The target is isochorismatase from Gammaproteobacteria.

Target sequence: MTPQSIPFTNSHSVVSLIREKRSPLPLTLTAKPSNVAIDLARSALVVVDMQNDFCHSDGWFATSGTNIAYARDIIGDVAALISSAREREVPVIHLHWGVRGDTLELSHSQLMFGTRFGKRKGYGDKAAAGHRILVSDEWGAEAIDELKPAVEDIVVHKSRFSGFWHTELDAILRRLDVSTLLFAGINTERCVMATLQDASFLGYNVVLMEDAVATPSPEASKQAALTLIRQLYGFTAVGCSLVD

Starting binder sequence: GVEGLKNVIDLMVFVMQNNLYDMSPDELRALYAFAARELAKEIAAGDKSEDSKDIIKFMRILLKYIERLLAS

Predicted starting complex, target first:
């Protein structure tokens, strides 16, 4: 059954595929290369990789020696953005790594990259905390408690840097009549960038929420990502609220 | 590699995809020289667009980071 807010109607011998018109809900964002007006009624917020294995002190990154402060530092801003999105009835999509326990959907090169060629545990391996790294339905692949998905939120699992490959993301966005994507989460120039690029290639308008993305990479890498987004793909916006 | 860089877009992609901290001093010097030449070209063009300002900002940040790596 379709959601309660969009009733499926039918009369006698005709099934209607006519979409109900929704009034635009405009919001202007302070952005580069230009300020941009978006229609919140056709937008979704994509929150990338805010999961225990990346962001929790007991997770994969921290126990492998990565300083996770960069990810922890944006949690408040991401939470504010999510809260305002829910207030404006903008779909919130949590995009999470979620691999099979047997890792059969990952190529050998992906597995080797995940281990840094044997220098650390990688995808599907048993973490110090006892779970398997980024395996679906295990603690490492769950969202951090501070950003736990609400019942109305959508969770999409991926096993690639981009959230569009071998996932339901594109189908879900089409079903929701979404044409504009707002991006938050980690890592700015990695999974966030890869997903944003694919969205642009698929014809979505894309906006990076600058204050709600982070990376442990050098500032030059962050600036390269912002520059390329502004020149080739879409916009980078400031602020952590979709409420004017 | 550094030898394959042809323009600023290639440079930005390279920097996002590689850990400069792991590069040899010779590789870092080659990268520095390439970025310095591209910065000089961008400044000499006198383009005042926001795109050009972003490119200049990127290259100045990159050159400073490479200098720090070579000094360590």
């Amino acid at each position: 059954m379709t959601p309660q807010s969009i009733p499926f109607t039918n009369s006698h011998s005709v099934v209607s595929l006519i979409r109900e018109k929704r009034s635009p809900l405009p919001l202007t964002l302070t952005a580069k290369p230009s300020n941009v007006a978006i229609d919140l009624a056709r937008s979704a917020l994509v929150v990338v990789d805010m999961q225990n294995d990346f962001c929790h002190s007991d997770g994969w990154f921290a126990t492998s020696g990565t300083n996770i402060a960069y990810a922890r530092d944006i949690i408040g801003d991401v939470a504010a953005l999510i809260s305002s999105a829910r207030e404006r009835e903008v779909p919130v999509i949590h995009l999470h790594w979620g691999v099979r326990g047997d890792t059969l959907e990952l190529s050998h090169s992906q597995l080797m990259f995940g281990t840094r060629f044997g220098k650390r545990k990688g995808y599907g391996d048993k973490a110090a905390a006892g779970h398997r790294i980024l395996v679906s339905d295990e603690w490492g692949a769950e969202a951090i408690d501070e950003l736990k998905p609400a019942v109305e939120d959508i969770v999409v699992h991926k096993s690639r840097f981009s959230g569009f490959w071998h996932t339901e993301l594109d189908a879900i966005l089409r079903r929701l009549d979404v044409s504009t994507l707002l991006f938050a989460g980690i890592n700015t120039e990695r999974c966030v960038m890869a997903t944003l690029q694919d969205a642009s290639f698929l014809g979505y308008n894309v906006v990076l929420m600058e204050d709600a993305v982070a990376t442990p990479s050098p500032e030059a890498s962050k600036q390269a990502a912002l520059t390329l987004i502004r020149q080739l793909y879409g916009f980078t916006a400031v602020g952590c609220s979709l409420v004017d | 590699g550094v030898e394959g860089l042809k323009n600023v877009i290639d440079l930005m992609v390279f920097v996002m995809q590689n850990n400069l901290y792991d590069m040899s001093p010779d590789e870092l010097r080659a990268l520095y020289a390439f970025a310095a030449r591209e910065l000089a070209k961008e400044i000499a063009a006198g383009d005042k667009s926001e795109d050009s300002k972003d490119i200049i900002k990127f290259m100045r940040i990159l050159l400073k980071y490479i200098e720090r790596l070579l000094a360590s």

All structures and outcomes described here are computed predictions that have not been checked by experiment.

## Design 1: M12L

Met12, in the binder's first helix, rests against Ala224, Thr227 and Leu228 of the target. With M12L, the binder is predicted to bind less tightly than the starting sequence, which remains the baseline. The variant cannot be placed reliably on the target, so its contacts are unknown. Branched leucine may fit this site less well than flexible methionine.

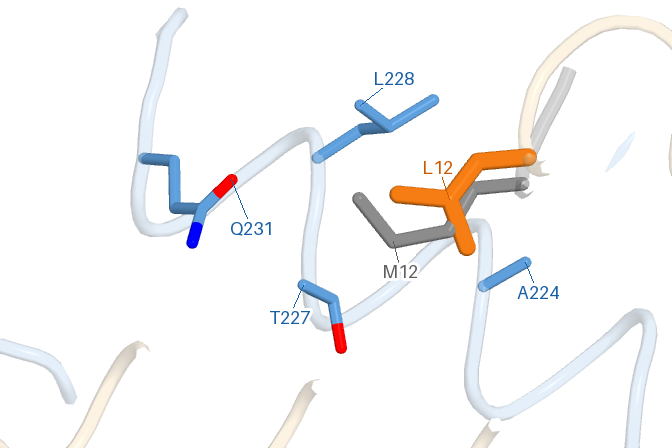
M12L near target Ala224, Thr227, Leu228 and Gln231, with the old side chain gray, the new one orange and the target's residues blue. Dashes in these pictures mark polar contacts in a single prediction; the description keeps to bonds found in a majority of the models.

## Design 2: L62K

Leu62, in the binder's third helix, touches the target's Ala220. Predicted engagement of the target wanes with L62K, and the replacement is dropped. No dependable pose emerges, but a charged lysine is plausibly a poor partner for alanine's methyl group.

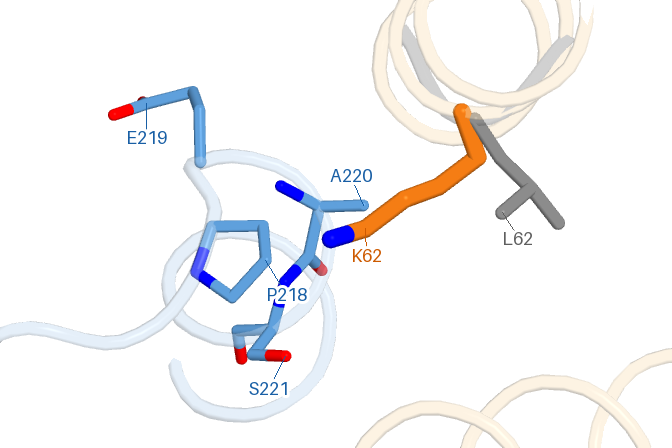
L62K laid onto the earlier design's pose, beside target Pro218 to Ser221.

## Design 3: M12I

M12I puts isoleucine in place of the methionine that meets target Ala224, Thr227 and Leu228. The variant's modelled grip is looser than the baseline's, so Met12 stays. Its position on the target is uncertain. Since leucine also falls short, hydrophobicity alone seems insufficient, and an unbranched shape may matter.

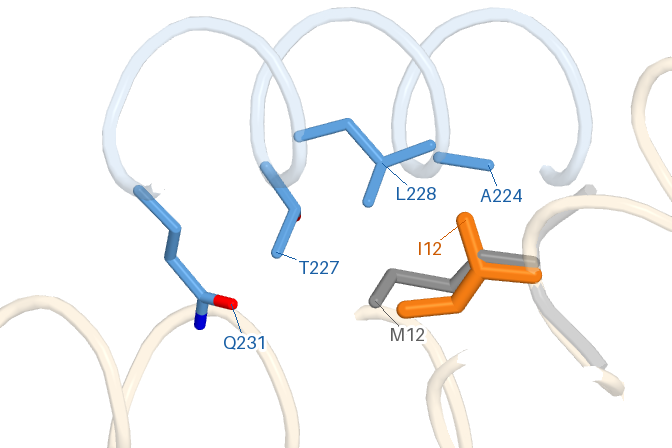
M12I superimposed on the earlier design's pose, near target Ala224, Thr227, Leu228 and Gln231.

## Design 4: I55N

Ile55, in the binder's third helix, only grazes target Thr227 and Gln231. Set against the baseline, the I55N variant is predicted to bind tighter, and it becomes the new baseline. Asn55 forms a hydrogen bond with Gln231, as does the backbone of binder Asp51, while binder Ile9 gains contact with target Leu228. The likely advantage is that an amide can pair with glutamine, which isoleucine's side chain cannot.

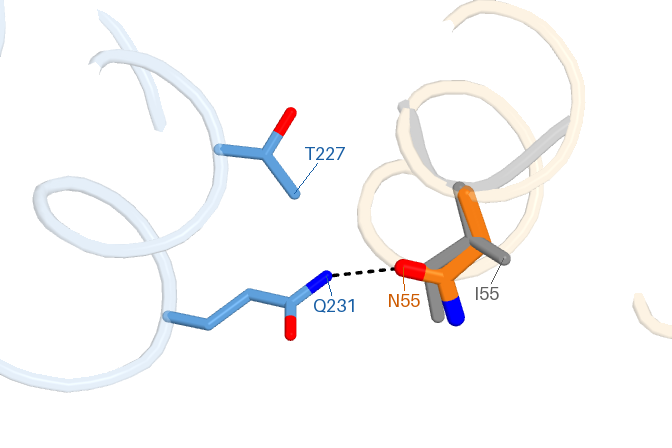
I55N with target Thr227 and Gln231.

## Design 5: I61V

Ile61, in the binder's third helix, lies across target Glu219, Ala220 and Gln223. With I61V, the binder is expected to bind less tightly, so the baseline stands. Valine still touches Glu219 and Ala220 but loses Gln223, probably because it is a carbon shorter.

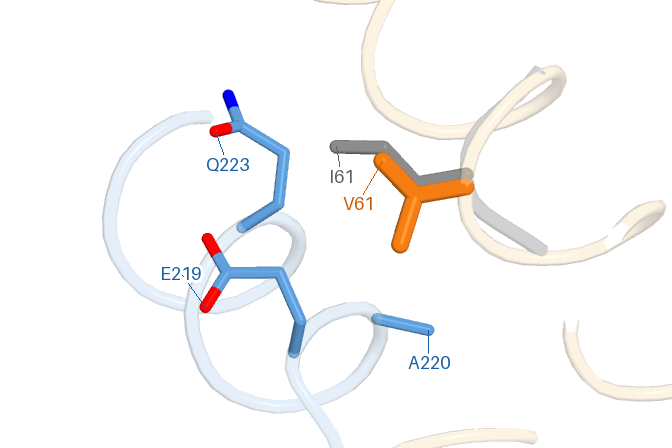
I61V with target Glu219, Ala220 and Gln223.

## Design 6: Y65L

Tyr65, farther along the same binder helix, leans on Pro218 in a target loop. Computed engagement weakens with Y65L, which is set aside. Leucine keeps the proline contact, and binder Tyr21 now joins it there, so the contacts do not explain the decline.

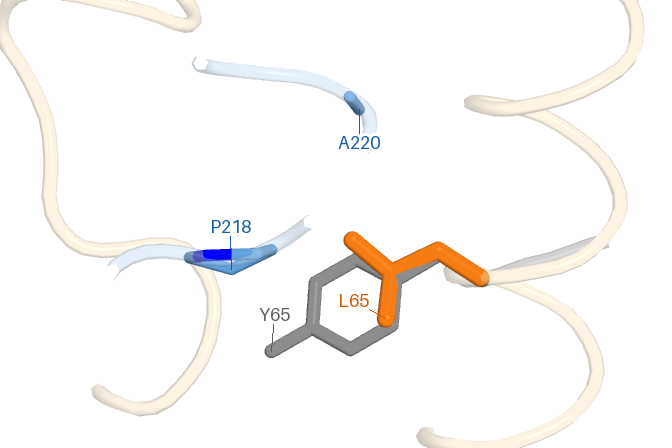
Y65L beside target Pro218 and Ala220.

## Design 7: Y65D

Y65D exchanges the same tyrosine, lying against target Pro218, for a short acidic residue. The variant's predicted grip is tighter than before, and the replacement joins I55N in the baseline. Asp65 touches Pro218 and hydrogen-bonds to the target backbone at Glu219 and Ala220. Binder Leu20 and Tyr21 also meet Pro218, and binder Phe58 reaches target Gln223. Glu219 and Ala220 begin a helix, where backbone NH groups typically lack partners, so a carboxylate probably suits the spot.

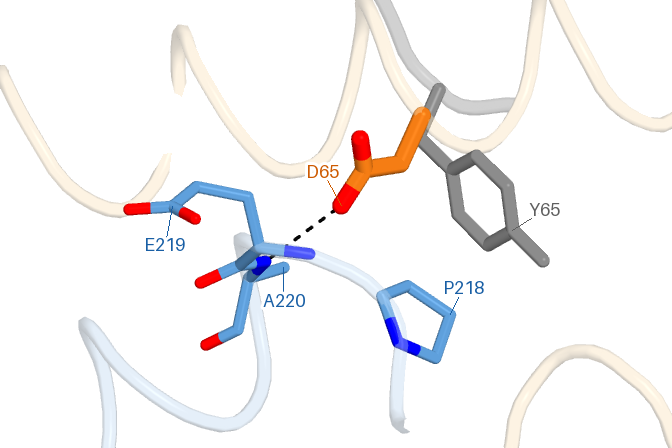
Y65D with target Pro218, Glu219 and Ala220.

## Design 8: N19H

Asn19, in a binder loop, makes only glancing contact with target Arg190 and Pro218. Compared with the baseline, the N19H variant is predicted to bind more weakly, and it is not kept. His19 gains a hydrogen bond to Arg190, which leaves the loss unexplained. An added hydrogen bond does not guarantee an improvement.

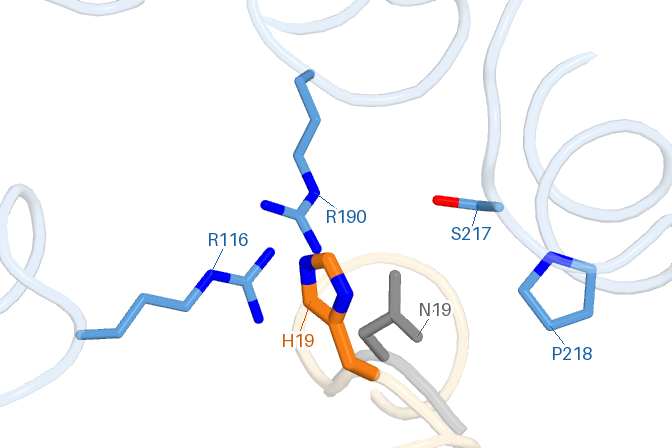
N19H among target Arg116, Arg190, Ser217 and Pro218.

## Design 9: L62W

L62W places a large aromatic side chain where binder Leu62 meets target Ala220. With this replacement, the binder is modelled to bind far less tightly, and leucine is retained. Tryptophan still touches only Ala220, so its bulk brings no new partners. Together with the lysine result, this suggests a space suited to a moderately sized nonpolar residue.

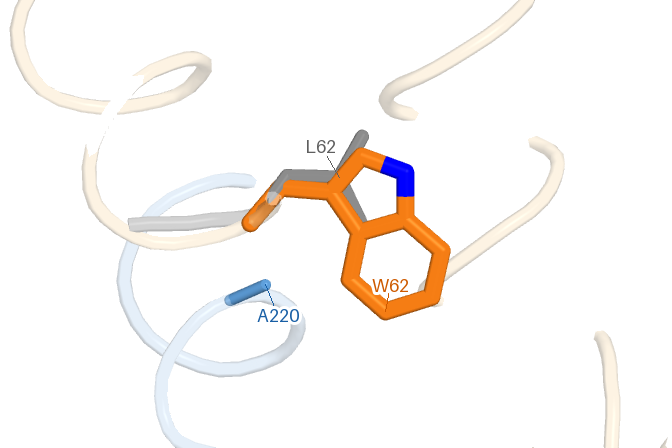
L62W next to target Ala220.

## Design 10: M12Q

M12Q offers a polar, unbranched side chain where binder Met12 contacts target Ala224, Thr227 and Leu228. Predicted engagement falls sharply, and the baseline is unchanged. Glutamine touches the same residues, so the likely cost is burying an amide against a largely nonpolar patch. The replacements at this position suggest that both methionine's shape and its hydrophobicity count.

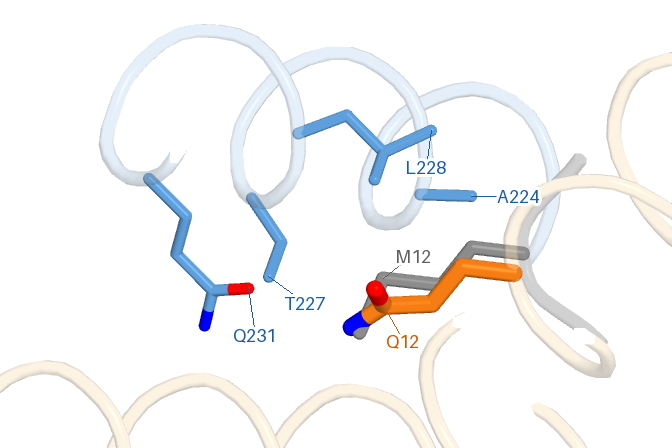
M12Q with target Ala224, Thr227, Leu228 and Gln231.

## Design 11: I61N

I61N substitutes asparagine for the isoleucine spanning target Glu219, Ala220 and Gln223. The variant's computed grip is looser than the baseline's, so Ile61 remains. Like valine, asparagine keeps Glu219 and Ala220 but misses Gln223. That a polar and a nonpolar replacement share this loss points to reduced coverage as the cause.

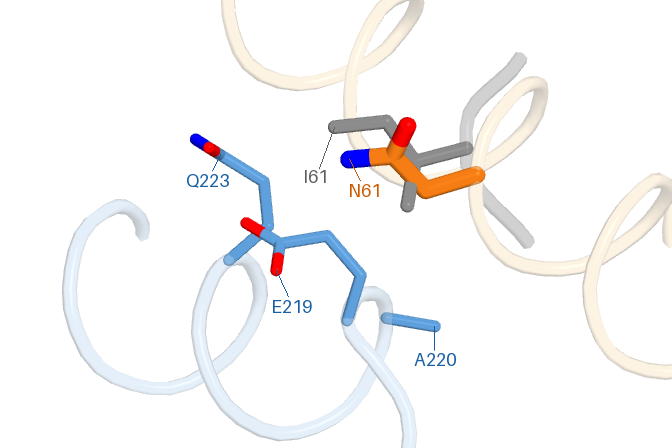
I61N beside target Glu219, Ala220 and Gln223.

## Design 12: F58N

Phe58, in the binder's third helix, covers target Ala220, Gln223 and Ala224. Relative to the baseline, the F58N variant is predicted to bind much more weakly and is discarded. No trustworthy bound arrangement is found. The small alanines presumably leave room for a broad nonpolar ring, which asparagine cannot imitate.

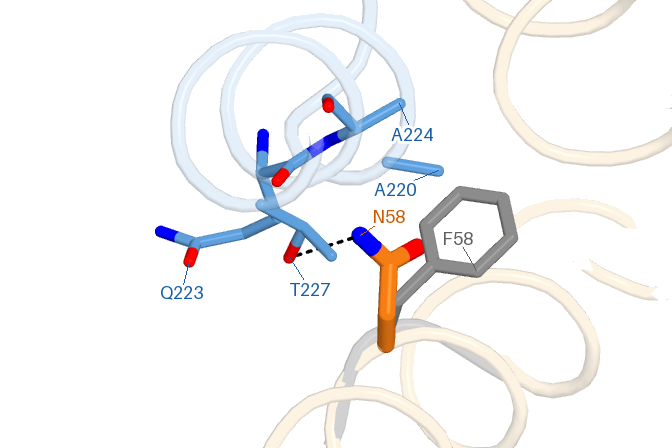
F58N with target Ala220, Gln223, Ala224 and Thr227.

## Design 13: Y21N

Tyr21, in a binder loop, sits against target Ser217 and Pro218. With Y21N, the binder is expected to bind about as tightly as before, and the baseline keeps tyrosine. Asn21 merely brushes Pro218, which suggests that the ring's contacts contribute little.

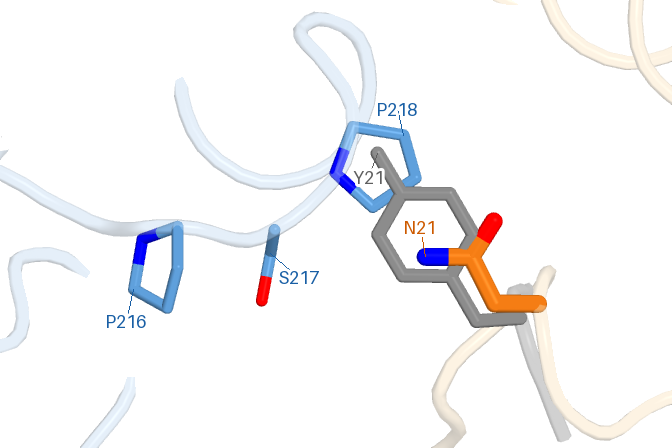
Y21N near target Pro216, Ser217 and Pro218.

## Design 14: M16W

Met16, in the binder's first helix, nestles among target Glu189, Met193, Ala224, Ala225 and Leu228, and its backbone hydrogen-bonds to target Arg190. Modelled engagement drops steeply with M16W, which is not carried forward. Tryptophan keeps most of these partners and adds a hydrogen bond to the Glu189 backbone, but loses Ala224 and Ala225. Binder Met12 also leaves Ala224, while binder Val13 meets Leu228. The rigid ring probably disturbs the close fit against the alanines.

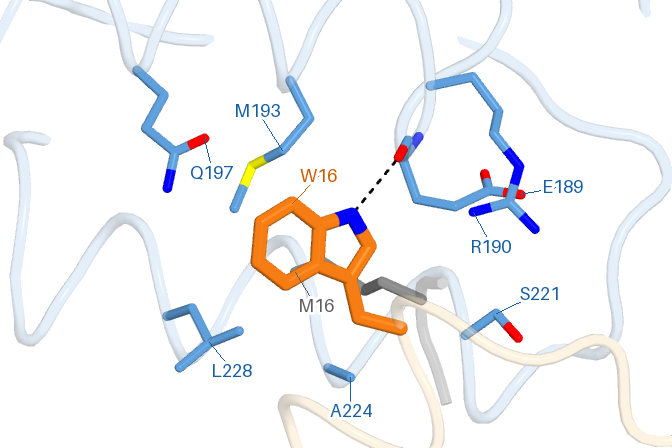
M16W among target Glu189, Arg190, Met193, Ala224, Leu228 and their neighbours.

## Design 15: I9H

Ile9, in the binder's first helix, has only marginal contact with target Leu228. The I9H variant's predicted grip is tighter than before, and the replacement enters the baseline. His9 settles against Leu228 and hydrogen-bonds to target Gln231. Histidine probably suits this boundary because its ring offers both a flat face for the leucine and a nitrogen for the glutamine.

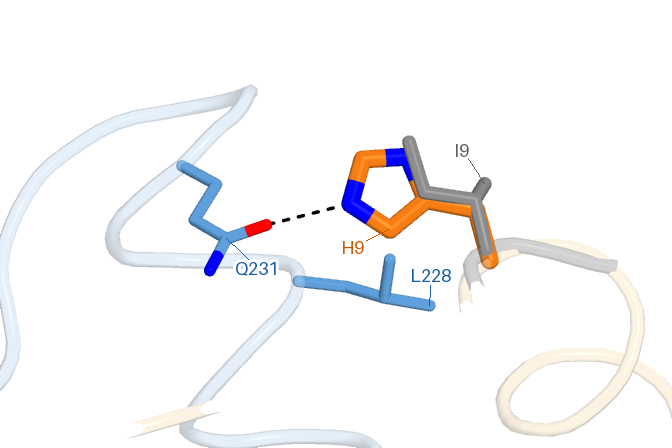
I9H with target Leu228 and Gln231.

## Design 16: M16R

M16R brings a positive charge to where binder Met16 meets target Glu189, Met193, Ala224, Ala225 and Leu228. Against the baseline, the variant is predicted to bind far more weakly, so methionine stays. Arginine still touches Glu189 and Met193 and hydrogen-bonds to the Glu189 backbone and target Gln197, but gives up Ala224, Ala225 and Leu228. Binder His9 loses its bond to target Gln231, and binder Val15 its contact with target Ser221, although binder His9 and Val13 newly touch target Leu232 and Leu228, respectively. As with tryptophan, new hydrogen bonds seem unable to repay lost nonpolar packing.

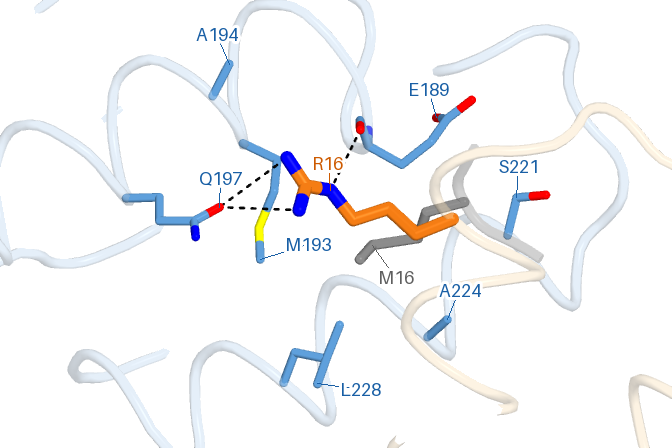
M16R among target Glu189, Met193, Gln197, Ala224, Leu228 and their neighbours.

## What the predictions favor

The best design is I9H+I55N+Y65D, which is predicted to bind far more tightly than the starting binder.

Its sequence: GVEGLKNVHDLMVFVMQNNLYDMSPDELRALYAFAARELAKEIAAGDKSEDSKDNIKFMRILLKDIERLLAS

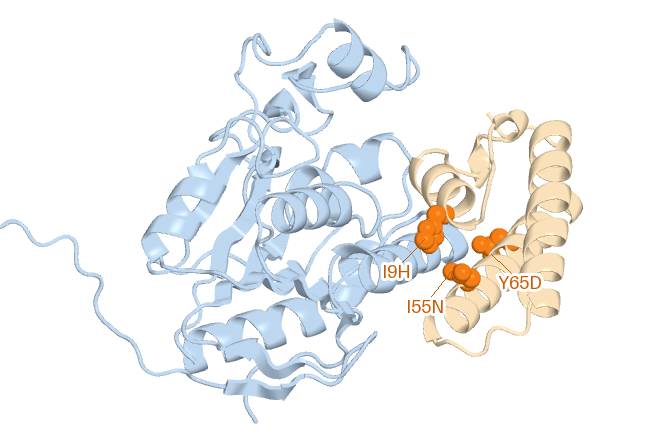
The whole complex, with the target pale blue, the binder pale orange and the I9H+I55N+Y65D side chains as orange spheres.

The predictions favor a closely fitted nonpolar centre laid along the target helix from Glu219 to Gln231. On the binder, this means flexible methionines at positions 12 and 16 around target Ala224 and Leu228, an aromatic ring at 58 over Ala220 and Ala224, an isoleucine at 61 that reaches Gln223, and a leucine at 62 against Ala220.

At the ends of this stretch, they favor polar partners. Binder His9 and Asn55 hydrogen-bond to target Gln231, while binder Asp65 meets the backbone at the start of the helix. Binder Asp54 keeps a salt bridge to target Arg230, though no replacement tests its value, and binder position 21 accepts either tyrosine or asparagine.

The changes to avoid in the binder are branching or polarity at 12, great bulk or positive charge at 16 and 62, smaller side chains at 58 and 61, histidine at 19 and leucine at 65. In these models, new hydrogen bonds help when they leave the central packing intact, and even then not always.